The target is the UPF0102 protein COCCU_08905 from Corynebacterium occultum: MGDQHNRRVMLGKQGEAYTADFYRERGAEIIGRNISYPIGEIDIIAREPDGTCVFIEVKTRSTLDFGGAESVTPAKRRRIRAAAARWLGERSGPAKAGVNIRFDVMLLVSNQQGGFHIDLIEGI

The starting design is a 72-residue minibinder: MSKETLKKLIKLITKYFKKMIKDVEKGDKKALEKHVIELVMEVSELLEDEPEEIAVQTGIYRTYNKMKKLIN

The site centers on a helical stretch of the target, where Arg77, Arg78, Arg81 and Arg86 lie among Ala82, Ala85, Leu88 and Gly89. The target also contributes Pro38 and Ile39 from a loop, and the strand residues Ile101 and Phe103. The binder meets this surface with helices 2 and 3 and the loop between them. Every structure and outcome here is computed, and none has been measured.

Gln57, in the binder's helix 3, rests against the target's Ala85. What happens to predicted binding if we go with Gln57Glu?

Prediction: It gets much weaker. The mutant cannot be placed reliably on the target. Glutamate has nearly the shape of glutamine, so the likely problem is a negative charge against a nonpolar patch.

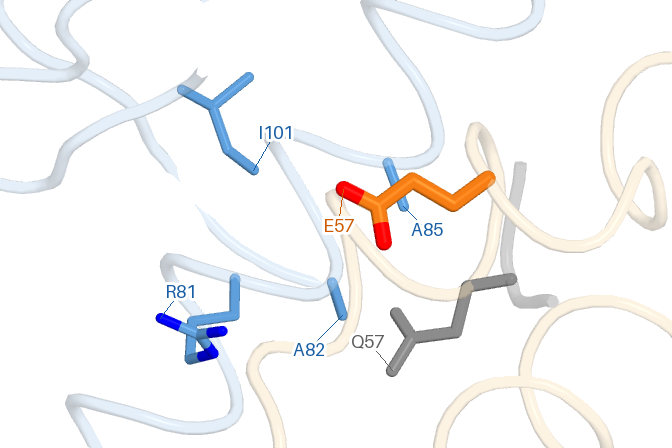
Gln57Glu overlaid on the earlier pose, with the old side chain gray, the new one orange, and target residues Arg81, Ala82, Ala85 and Ile101 blue. Throughout, dashed lines are the polar contacts of just the one model drawn; some don't hold up in repeat predictions, and the text doesn't count them.

Gln57Lys puts a positive charge in the same spot beside the target's Ala85. How does it change modelled affinity?

Prediction: It probably lowers it sharply. Again no dependable complex emerges, which suggests that this spot tolerates neither charge.

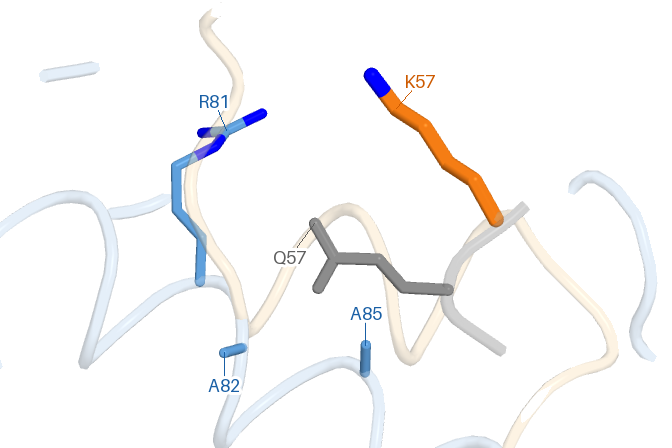
Gln57Lys overlaid on the earlier pose, near target Arg81, Ala82 and Ala85.

Glu33, in the binder's helix 2, forms a salt bridge with the target's Arg86. Does Glu33Asp show enhanced predicted affinity over the running best?

Prediction: No, it is greatly diminished, and the binder's position becomes uncertain. Aspartate keeps the charge but is one carbon shorter, so it may not reach the arginine.

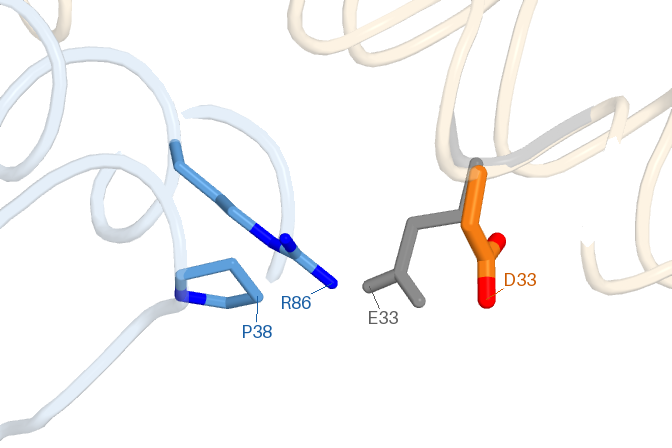
Glu33Asp overlaid on the earlier pose, with target Pro38 and Arg86.

The binder's Tyr64, in helix 3, only grazes the target's Arg86. What happens to computed binding with Tyr64His?

Prediction: It improves, and this mutant becomes the running best. Histidine's contact with that arginine is just as marginal, while the binder's Val40 gains contact with the target's Ala82. A small shift in seating may help, but the local contacts do not explain the gain.

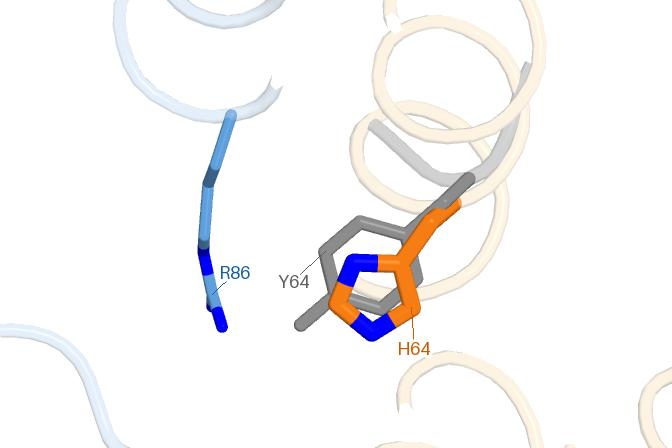
Tyr64His beside target Arg86.

With His64 carried forward, the binder's Gln57 still lies on the target's Ala85. How does Gln57Lys change expected affinity in this background?

Prediction: It probably lowers it steeply, once more leaving no trustworthy binding arrangement. His64 does not appear to make a charge here any easier to accommodate.

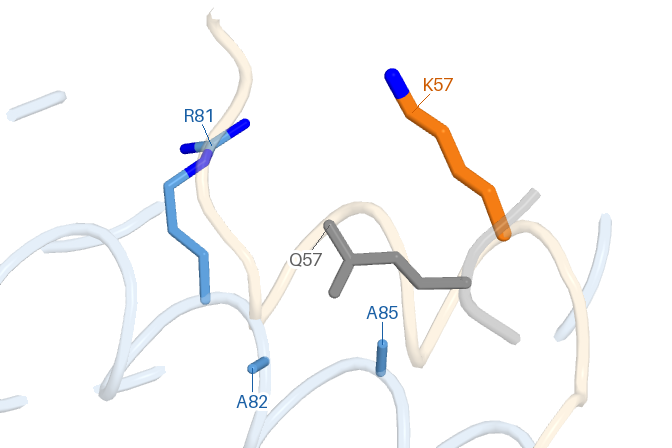
Gln57Lys overlaid on the earlier pose, beside target Arg81, Ala82 and Ala85.

Val40, in the binder's helix 2, nestles against the target's Ile39 and Ala82. Does Val40Leu enhance predicted affinity over the running best?

Prediction: No, it is much diminished. Leucine keeps the contact with target Ile39 but loses Ala82. Both side chains are hydrophobic, so valine's compact shape probably fits this space better.

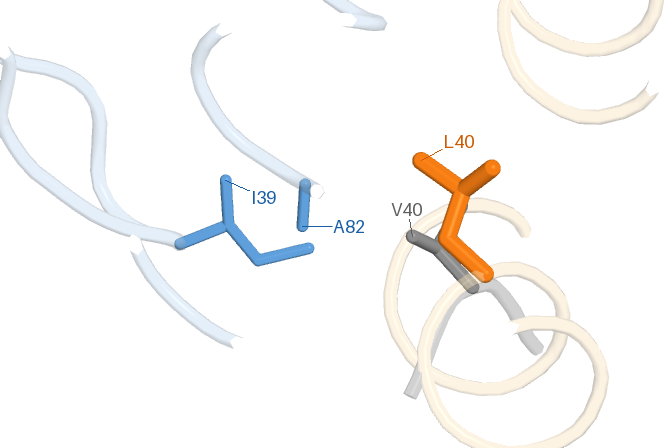
Val40Leu with target Ile39 and Ala82.

In helix 3, the binder's Tyr61 lies across the target's Ala85 and Arg86. What happens to modelled binding if we go with Tyr61Ile?

Prediction: It gets weaker. Isoleucine touches both residues as well as the target's Gly89, and the binder's Arg62 gains a hydrogen bond to the backbone of target Leu88. These contacts do not account for the decline, though a flat ring may cover this surface better than a branched chain.

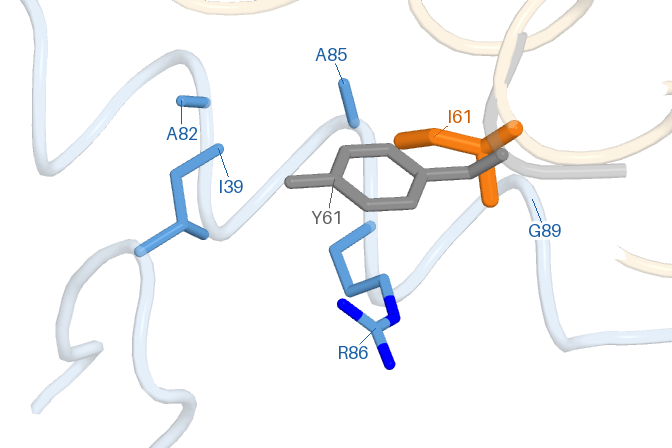
Tyr61Ile among target Ile39, Ala82, Ala85, Arg86 and Gly89.

Glu33Tyr replaces the binder's salt-bridge partner for target Arg86 with an aromatic ring. How does it change computed affinity?

Prediction: It probably lowers it a great deal, with no clear docking position. Tyrosine has length without charge, and aspartate has charge without length, so this position seems to need both.

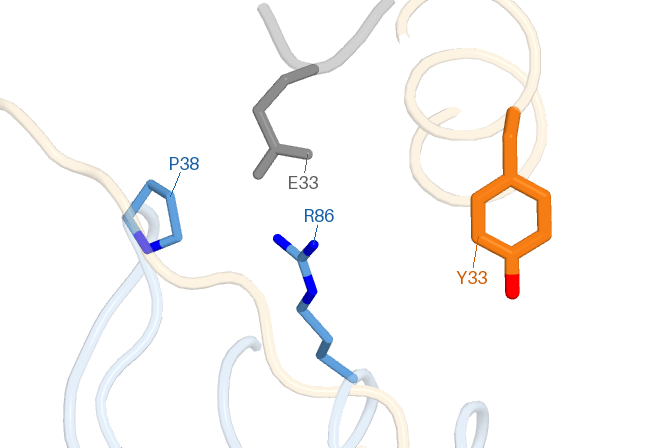
Glu33Tyr overlaid on the earlier pose, near target Pro38 and Arg86.

Glu48, in the binder's loop, makes a salt bridge with the target's Arg78. Is Glu48Asp expected to bind more tightly than the running best?

Prediction: No, far less tightly, and the complex is no longer well defined. As at binder position 33, a shorter acid may leave the charge too far from its partner.

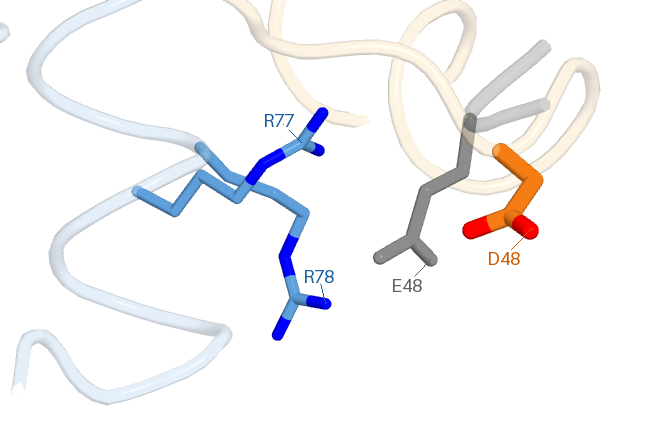
Glu48Asp overlaid on the earlier pose, with target Arg77 and Arg78.

Tyr61Arg swaps the binder's ring over target Ala85 and Arg86 for a long, positive side chain. What happens to predicted binding?

Prediction: It gets much weaker, and the mutant has no reliable placement. Losing the ring may hurt as it seems to with isoleucine, and repulsion from the target's Arg86 could add to the cost.

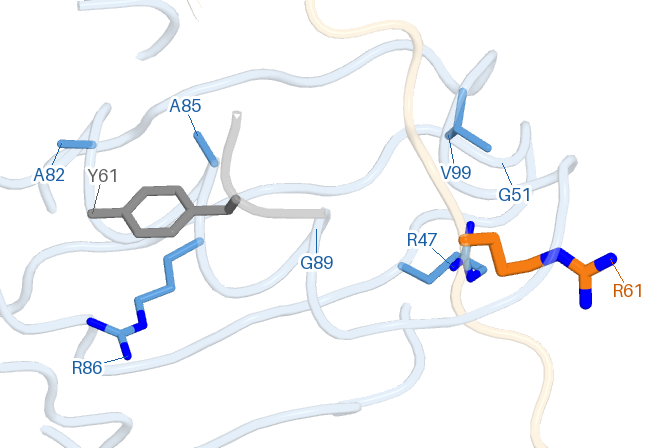
Tyr61Arg overlaid on the earlier pose, with target residues including Ala82, Ala85, Arg86 and Gly89.

Thr58, in the binder's helix 3, leans on the target's Leu88. How does Thr58Asn change modelled affinity?

Prediction: It probably lowers it. Asparagine hydrogen-bonds to that leucine's backbone, and the binder's Glu48 gains a salt bridge with target Arg77. These polar gains apparently do not repay the loss of threonine's packing.

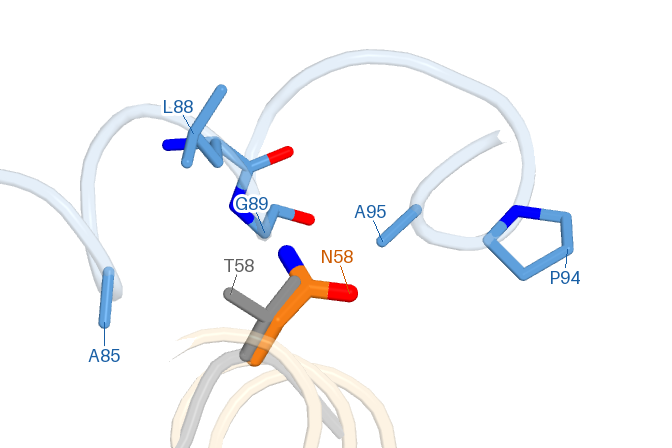
Thr58Asn near target Ala85, Leu88, Gly89, Pro94 and Ala95.

Glu48Leu puts a hydrophobic side chain where the binder's loop pairs with target Arg78. Does it show enhanced computed affinity over the running best?

Prediction: No, it is severely diminished, with no convincing bound arrangement. Leucine cannot form a salt bridge. Together with the aspartate result, this suggests a need for an acid with glutamate's reach.

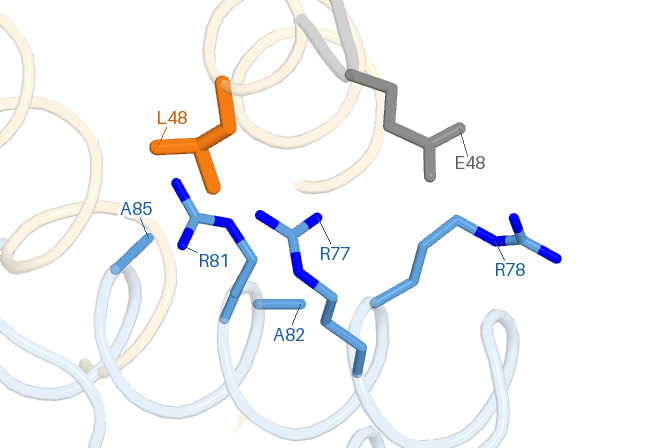
Glu48Leu overlaid on the earlier pose, with target residues including Arg77, Arg78 and Arg81.

The binder's Glu53, in helix 3, forms a salt bridge with the target's Arg81. What happens to expected binding with Glu53Gln?

Prediction: Nothing really; it is roughly unchanged, and the substitution is not kept. Glutamine hydrogen-bonds to the same arginine, while the binder's Gln57 loses its packing against target Ala85. A neutral polar partner seems sufficient here.

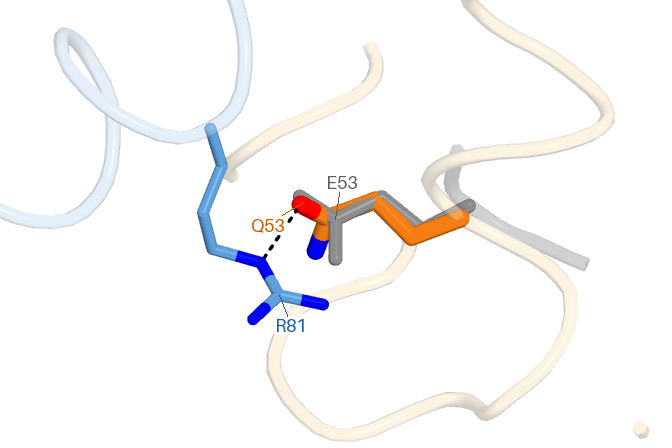
Glu53Gln beside target Arg81.

Ile37, in the binder's helix 2, sits against the target's Pro38 and Ile39. How does Ile37Asp change predicted affinity?

Prediction: It probably raises it, and Asp37 joins His64 in the running best. Aspartate gives up target Pro38, keeps Ile39 and forms a salt bridge with Arg86. That pairing likely outweighs the lost packing, which includes the contact between binder Gln57 and target Ala85.

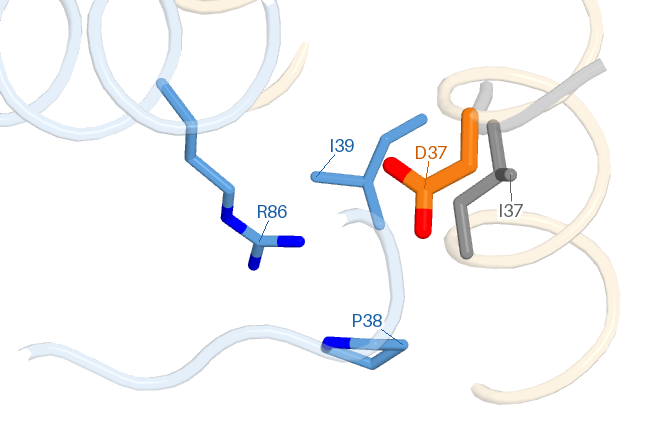
Ile37Asp with target Pro38, Ile39 and Arg86.

The binder's Gln57 now only brushes the target's Arg81 and Ala85. Does Gln57Met show enhanced modelled affinity over the running best?

Prediction: Yes, it is enhanced, and Met57 is carried forward. Methionine settles against both residues. Being flexible and nonpolar, it plausibly suits the alanine's methyl group and the arginine's hydrocarbon stem, where glutamate or lysine would have to partly bury a charge.

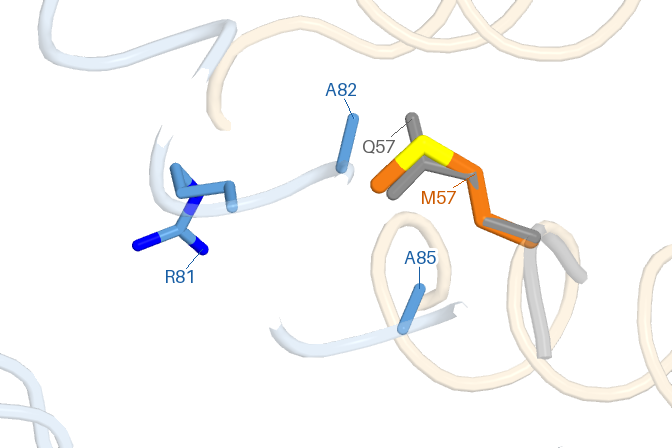
Gln57Met with target Arg81, Ala82 and Ala85.

Glu45, in the binder's helix 2, makes only glancing contact with the target's Arg78. What happens to computed binding if we go with Glu45Leu?

Prediction: It stays about the same, so the running best keeps Glu45. Leucine does lie against the arginine, but this contact may be too peripheral to matter.

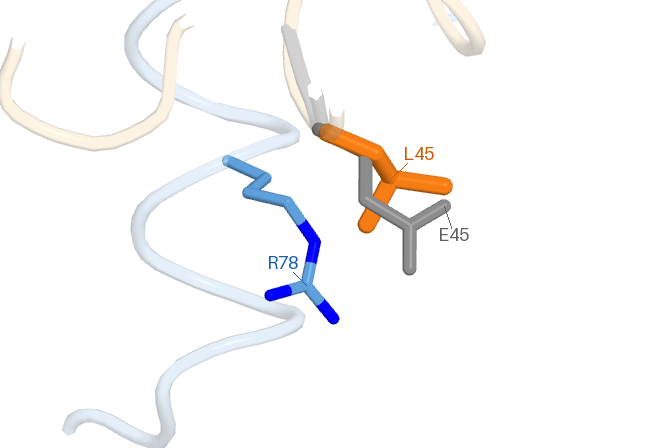
Glu45Leu beside target Arg78.

The best design overall is Ile37Asp/Gln57Met/Tyr64His, predicted to bind far better than the start: MSKETLKKLIKLITKYFKKMIKDVEKGDKKALEKHVDELVMEVSELLEDEPEEIAVMTGIYRTHNKMKKLIN

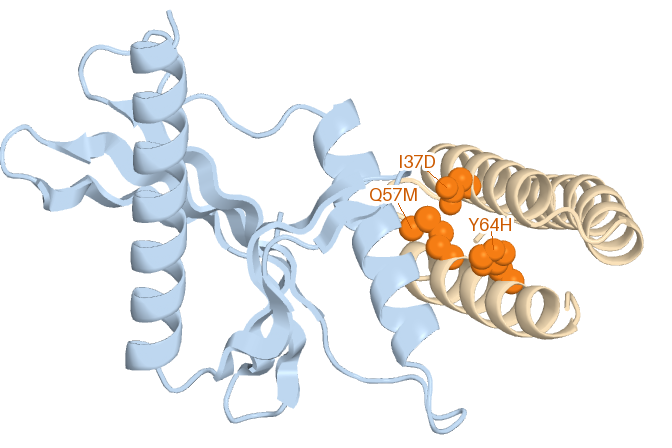
The final complex, with the target pale blue, the binder pale orange, and the Ile37Asp/Gln57Met/Tyr64His side chains as orange spheres.

For this target, the predictions favor a binder that offers well-placed acids to the arginines. Binder Glu33 and Asp37 pair with target Arg86, and binder Glu48 pairs with target Arg78. Positions 33 and 48 seem to need both the charge and the length of glutamate, whereas position 53 does about as well with glutamine.

Between those charges, the predictions favor close, uncharged packing from the binder: compact valine at 40, methionine at 57, threonine at 58 and a tyrosine ring at 61, which cover the target's Ala82, Ala85 and Leu88. Histidine is preferred to tyrosine at 64, for unclear reasons. The interface also includes binder Met41 on target Ile39, binder Asp49 paired with target Arg77, and binder Ile54 on target Arg81, Ile101 and Phe103, although no mutant tests these.

The predictions argue against shortening or removing the binder's acids at 33 and 48, placing either charge at 57, enlarging Val40 to leucine, trading Thr58's packing for asparagine's hydrogen bond, or replacing the ring at 61, especially with arginine.